# Designing a minibinder against a VOC domain-containing protein

The target was a VOC domain-containing protein from Pseudomonadota.

Target sequence: MIDHLEISVSNLSAASAFYSAALAPLGYRHVVAREALCGFGTSEIAPEFWVRTGGPSQPLPHVAFNCASRELVRRCYAAAVTTGAGSLVEPTLMTRVHANYFAAQVRDPDGHNIEFACHAAESL

Starting binder: SVIEDFLEELRSLLKSFFGFSDADADKAVDVAKEVLESGEKREVNVGGLRVVIEPTDDDDFDFDDFDSLSITIKVYPLDGDHNGVRIRMRAKKD

Co-folded model of the target and the binder:
Amino acid sequence: MIDHLEISVSNLSAASAFYSAALAPLGYRHVVAREALCGFGTSEIAPEFWVRTGGPSQPLPHVAFNCASRELVRRCYAAAVTTGAGSLVEPTLMTRVHANYFAAQVRDPDGHNIEFACHAAESL
Amino acid sequence: SVIEDFLEELRSLLKSFFGFSDADADKAVDVAKEVLESGEKREVNVGGLRVVIEPTDDDDFDFDDFDSLSITIKVYPLDGDHNGVRIRMRAKKD
Repeated sequence: MIDHLEISVSNLSAASAFYSAALAPLGYRHVVAREALCGFGTSEIAPEFWVRTGGPSQPLPHVAFNCASRELVRRCYAAAVTTGAGSLVEPTLMTRVHANYFAAQVRDPDGHNIEFACHAAESL
Repeated sequence: SVIEDFLEELRSLLKSFFGFSDADADKAVDVAKEVLESGEKREVNVGGLRVVIEPTDDDDFDFDDFDSLSITIKVYPLDGDHNGVRIRMRAKKD
């Protein structure tokens, strides 16, 4: 039912580089590029996540991306940090949320909190 | 129903993205329901934020799908009107 989520960023090129790298392990691609707007999605037709130039989002959002495995959480986190993103939470189990919640958090170029989270039990 | 599922998804999103309490999320959802029924833009201050809810006016893409429900939610600081978080929600009427 959510069709699109759009956040505002101060530097479209920097944000595009960050999200292109960080979301790649999840199968996201940079599917739309326009002068003031970039769209990312897992299909080539309907981007689900958008960044628009204009300045950092206010209020600062907390965006979590679902990861099918703990390895994907680690891969997204590592890719994000490689772009120069600030680390908030290294990949770890967060039992305060629930028994299987495995997540990491980084800052995008504007300081938006970006989380990668896996809800699945560890494989047998 | 489609409308009830749509509003429940909005409620969950407001809590997760903006940290709204149950009560504040319910207030914003009630406003969204009024927007769906009236077709008119509404604003509400909840959770220390200014929440603007309006029918989606997609002039940038001349799509008009009469078989869908669509609203846009924009969230700002109480004194802000720039660079808010924007959420477009759409549901196909089955």

All structures and binding outcomes here were computed, and none was measured.

## The binder's fourth strand and the loop before it

Round 1 introduced E9P in the binder's first helix and R86P in its fourth strand. Neither original residue had assignable contacts, because the starting design could not be placed reliably on the target. The variant came out behind in the prediction. Its placement was also uncertain, but proline lacks a backbone NH and may have disrupted the helix, the strand or both.

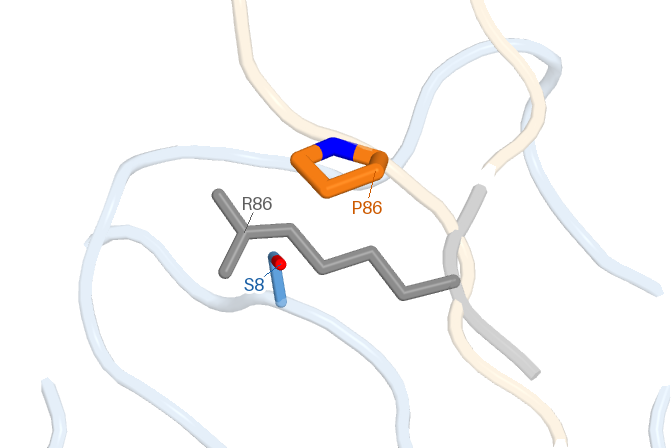
R86P near target S8, with the old binder laid onto the new pose and the old side chain gray, the new one orange and target residues blue. Throughout, dashed lines are the polar contacts of just the one model drawn; some don't hold up in repeat predictions, and the text doesn't count them.

Round 2 tried N83L at a loop position whose partners were likewise unknown. The mutation was expected to reduce affinity. No dependable binding mode emerged to explain why.

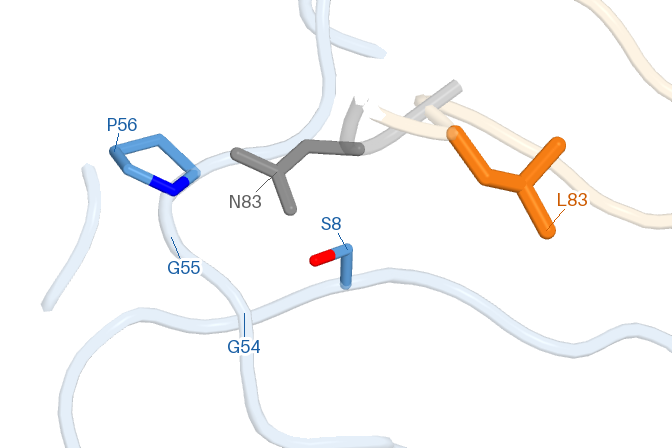
N83L with target S8, G54, G55 and P56.

Round 3 made M89F in the fourth strand, again with no trustworthy contacts to start from. The prediction hardly moved and the docking remained unresolved, so the starting design was kept.

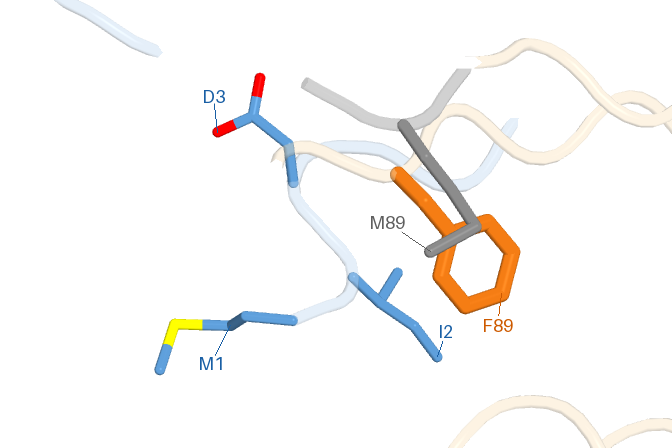
M89F with target M1, I2 and D3.

In round 4, G84A added a methyl group to a loop of this still unplaced binder. It came out ahead in the prediction and became the current lead. The complex now had a defined arrangement, although A84 only grazed target E6 and Q58. Alanine may have helped by restricting the loop's flexibility.

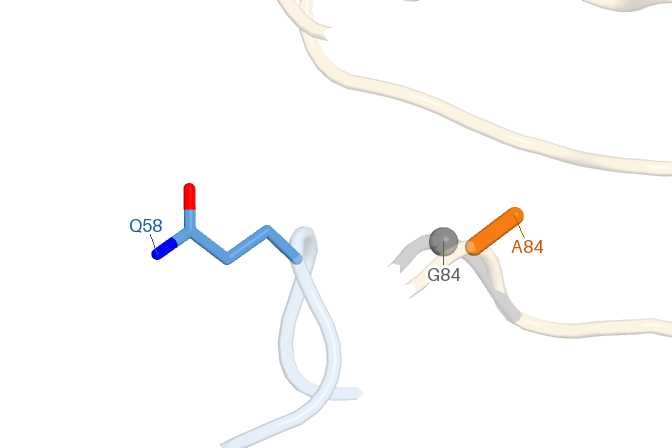
G84A with target Q58.

## The target's N-terminus and first strand

Round 5 combined E9L with A91G. Binder E9 had hydrogen-bonded to the backbone of target M1 and I2, and both E9 and A91 had rested against M1. The pair was expected to reduce affinity sharply, and the binder lost its defined placement. Lost contacts around M1 or a strand loosened by glycine could each have been responsible.

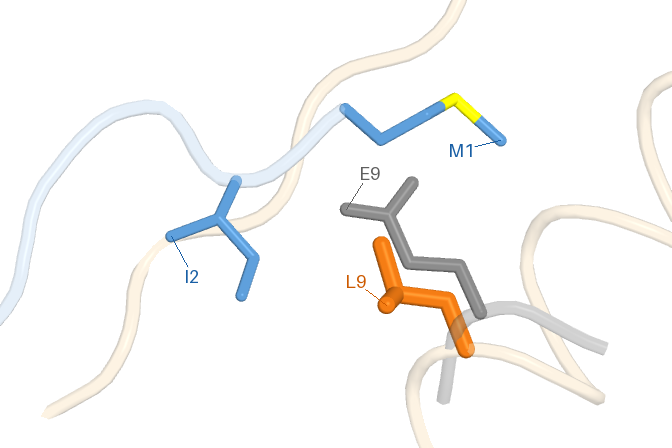
E9L with target M1 and I2.

Round 6 reversed a charge with R86E. The arginine had formed a salt bridge and a backbone hydrogen bond with target E6, while lying near the positive target R52. Predicted affinity was about the same, and R86 stayed. The glutamate kept the backbone bond but put a negative charge beside E6, and binder F17 gained contact with target V63. Since either charge met a repelling neighbour, the backbone pairing probably mattered more.

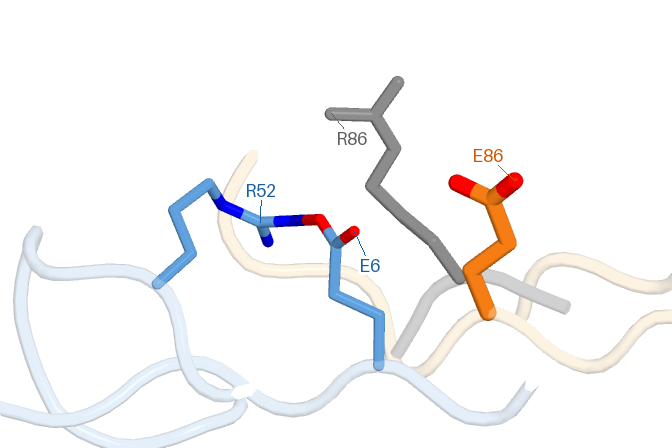
R86E with target E6 and R52.

Round 7 paired E9R, at the residue bonded to target M1 and I2, with Y76E, at a third-strand tyrosine that skimmed target Q58 and P59. This variant fell far behind in the prediction. It could no longer be docked with confidence, and the effects of the two charge changes could not be separated.

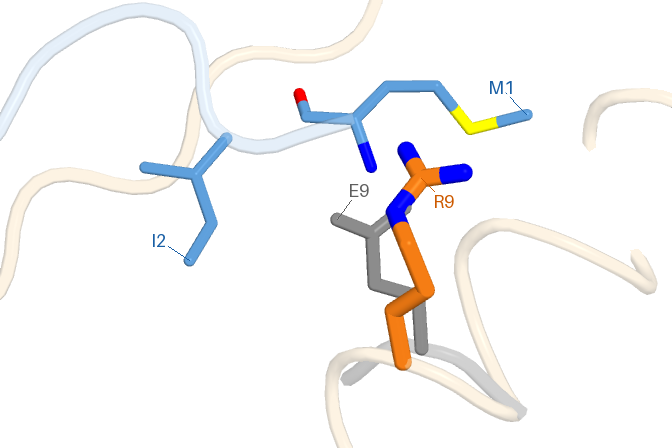
E9R with target M1 and I2, the variant laid onto the earlier design's pose.

## The binder's helices and the target's proline loop

Round 8 brought F17M in the first helix and K33R in the second. F17 had leaned on target L5, while K33 had no lasting contact with the target. Together they were expected to enhance affinity greatly, and both entered the current lead. M17 retained L5, reached target P61 and formed a backbone hydrogen bond with target H62. R33 still had no steady partner, so a closer fit by the flexible methionine was the likelier cause, though it was not tested alone.

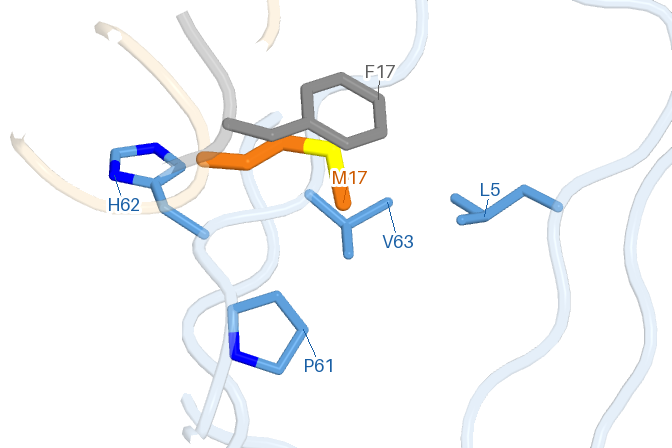
F17M with target L5, P61, H62 and V63.

Round 9 tested L49F and Y76K. In the second strand, L49 had sat against target P59, and Y76 had brushed target Q58 and P59. The result was level with the current lead in the prediction, and neither mutation was kept. Both positions held their contacts, and binder N83 added target G55 and S57. The larger ring apparently offered P59 little beyond what leucine supplied.

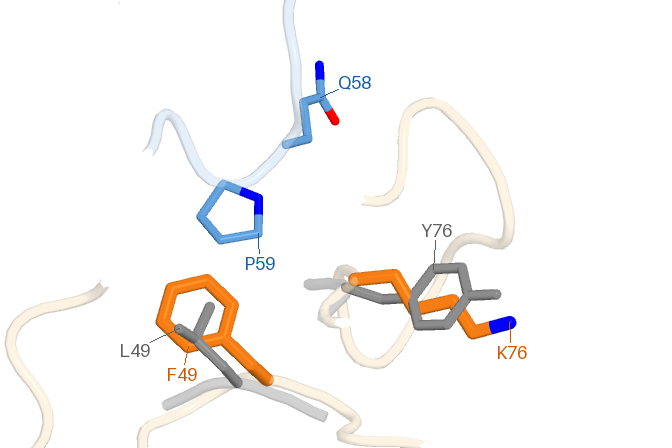
L49F and Y76K with target Q58 and P59.

In round 10, E9D shortened the side chain that bonded to the backbone of target M1 and I2. Expected affinity was essentially unchanged, and E9 remained. Aspartate lost those bonds and only just reached M1, suggesting that they were dispensable, at least with an acidic residue in place.

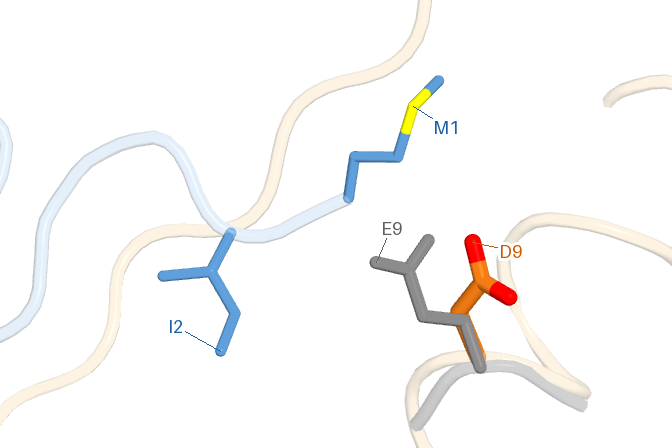
E9D with target M1 and I2.

Round 11 made P77L and V85I. The loop residue P77 had contacted target Q58, and V85 in the fourth strand had contacted target P61. The pair came out ahead in the prediction and was carried forward. L77 now covered target Q58 and P59, while I85 spanned S57, P59 and P61. Binder N83 traded its hydrogen bond to target S8 for one to the P56 backbone and settled against S57 and Q58. Fuller nonpolar packing along this loop plausibly helped, with each mutation's share unknown.

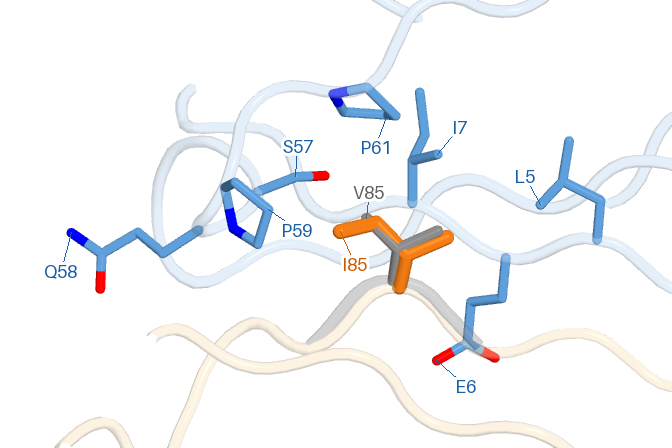
V85I with target L5 to I7, S57 to P59, and P61.

Round 12 followed with A84I and I85L. A84 had made glancing contact with target E6, S8 and Q58, and I85 had lain across S57, P59 and P61. A large reduction in affinity was predicted. I84 took over target P61 and L85 moved to target L5. Binder L77 lost its packing against Q58 and P59, as did N83 against S8, although binder H82 gained hydrogen bonds to target G54 and S57. The altered bulk and branching seemed to have shifted the whole segment.

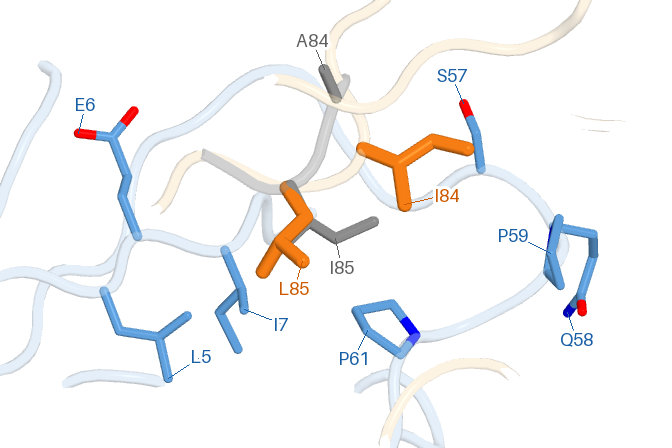
A84I and I85L with target L5 to I7, S57 to P59, and P61.

## The paired strands and their flanks

Round 13 joined E9D to H82E. Binder E9 had been hydrogen-bonded to the target M1 backbone, and H82 to target Q58. The prediction showed no real difference, so the current lead stood. Both contacts faded to light touches, while binder N83 regained its bond to target S8, met G55 and released the P56 backbone. That rearrangement may have compensated.

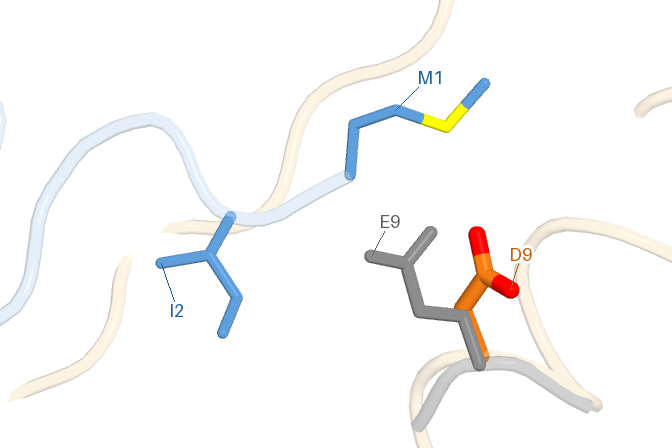
E9D beside target M1 and I2.

Round 14 introduced V75T and R88E. V75 in the third strand had pressed against target P59, and R88 had paired its backbone with target D3 and H4 while forming a salt bridge to D3. The variant came out far behind in the prediction. E88 kept the backbone pairing but placed a negative charge beside D3, and T75 merely grazed target Q58. Binder R90 gained contact with D3, but F18 lost target P61, and N83 lost contacts with target S8 and P56. Charge repulsion and a polar group in a nonpolar patch were both plausible causes.

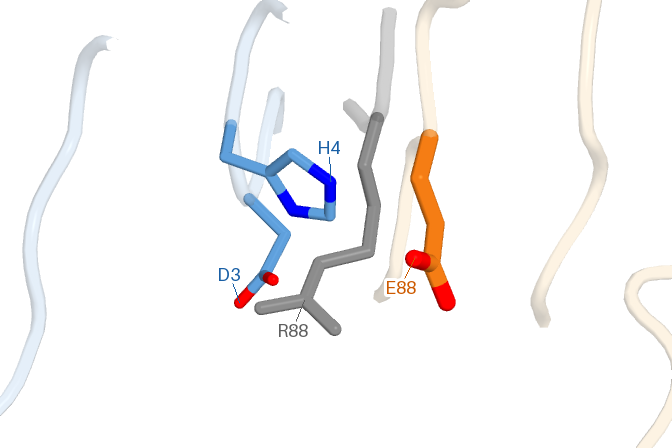
R88E with target D3 and H4.

Round 15 made F63Y in a binder loop with no persistent target contact. It was expected to leave affinity much as it was, and was not adopted. The tyrosine found no steady partner either, which probably explained the lack of effect.

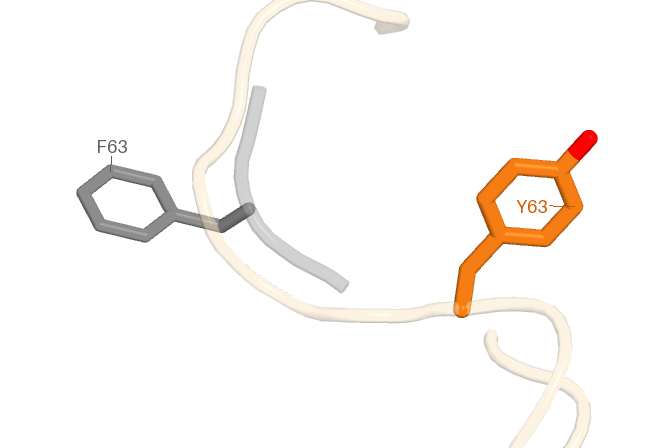
F63Y, with the old binder laid onto the new pose and no target residue near enough to draw.

In round 16, Y76F removed the hydroxyl from a residue lying loosely beside target Q58 and P59. The variant came out neither ahead nor behind in the prediction, and Y76 was retained. F76 made the same faint contacts, suggesting that the hydroxyl contributed little. Binder R86 also no longer lay close to target R52.

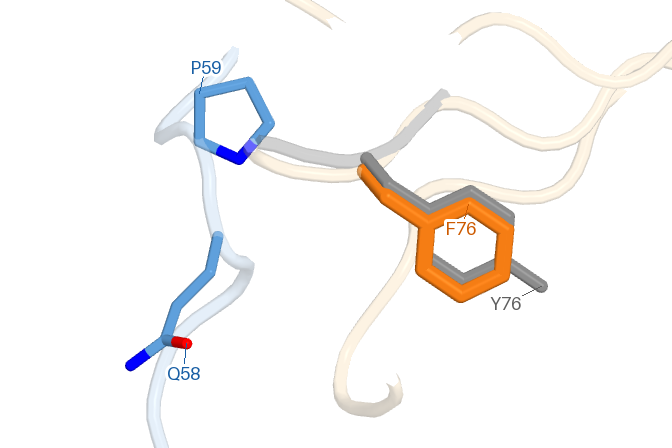
Y76F with target Q58 and P59.

Round 17 combined F6K and R88F. F6 in the first helix had scarcely reached target M1, while R88 had contacted target D3 and H4, with a salt bridge to D3. These mutations were expected to enhance affinity, and the variant became the current lead. K6 hydrogen-bonded to the M1 backbone, and F88 gave up the salt bridge but kept the backbone pairing and the packing against H4. Binder E9 gained a bond to target I2 and N83 gained contacts with target S8 and G55, whereas R90 lost its backbone bond to M1. Either the new hydrogen bonds or an aromatic ring beside histidine could have supplied the gain.

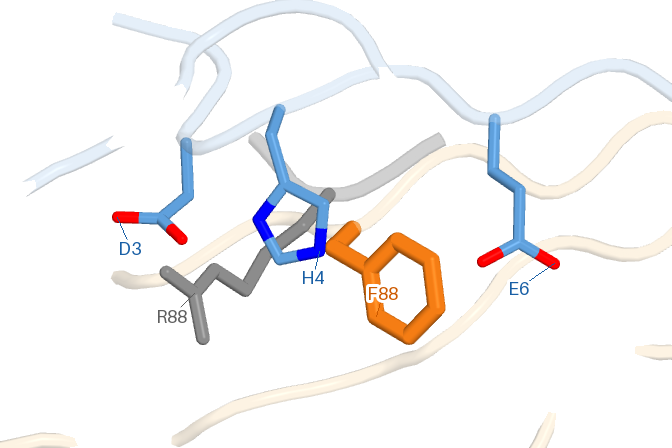
R88F with target D3, H4 and E6.

Round 18 tried Y76F with G80A. Y76 had lightly touched target Q58 and P59, and the loop residue G80 had no regular target contact. Predicted affinity dropped steeply, and no reliable binding mode remained. Because Y76F alone had been neutral in an earlier lead, suspicion fell on G80A, perhaps because the loop needed a backbone shape that glycine adopts more easily.

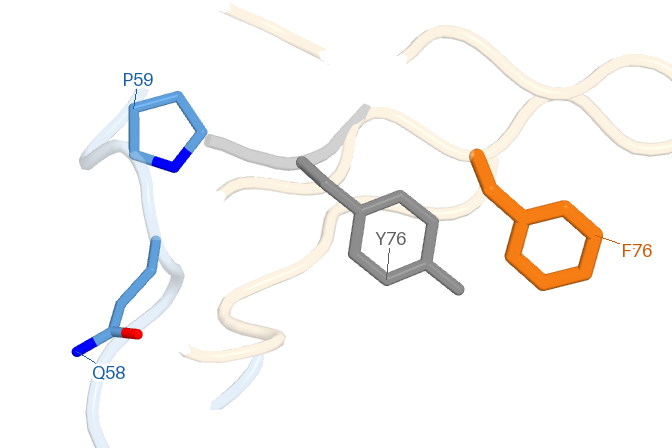
Y76F with target Q58 and P59, the variant laid onto the earlier design's pose.

## The interface as a whole

The best design came from round 17 and carried F6K, F17M, K33R, P77L, G84A, V85I and R88F. It came out far ahead of the start in the prediction, with a confidently modelled interface.

Final binder: SVIEDKLEELRSLLKSMFGFSDADADKAVDVAREVLESGEKREVNVGGLRVVIEPTDDDDFDFDDFDSLSITIKVYLLDGDHNAIRIFMRAKKD

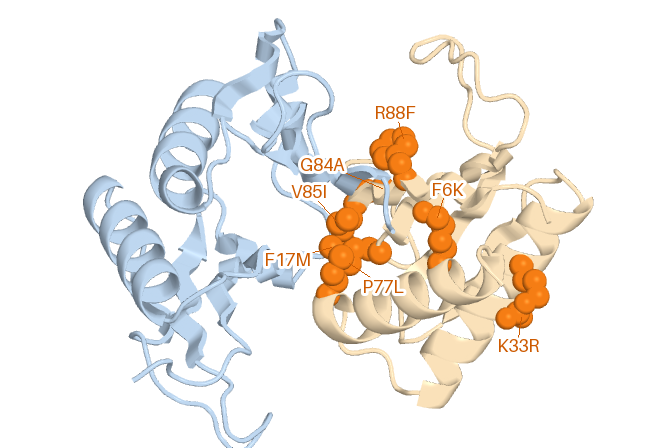
The final complex, with the target pale blue, the binder pale orange and side chains that differ from the start as orange spheres.

The predictions favored a binder strand paired with the backbone of target D3, H4 and E6 through binder positions 86 and 88. Salt bridges there appeared optional: position 86 accepted either charge, and the best design had phenylalanine at 88. They also favored nonpolar side chains around target P59 and P61, supplied by binder M17, F18, L49, L77 and I85, with a small alanine at 84 and a polar N83 bonding to target S8 and the backbone of the G54 to Q58 loop. At the target's N-terminus, binder K6 and E9 provided hydrogen bonds, while L13 and I87 covered target I2. Aspartate was also tolerated at binder position 9.

The predictions argued against leucine at binder position 83. The other changes to avoid were seen only in pairs, so their individual costs remained uncertain: proline in the first helix or fourth strand, leucine or arginine at 9, threonine at 75, glutamate at 76 or 88, alanine at 80, glycine at 91, and isoleucine at 84 together with leucine at 85.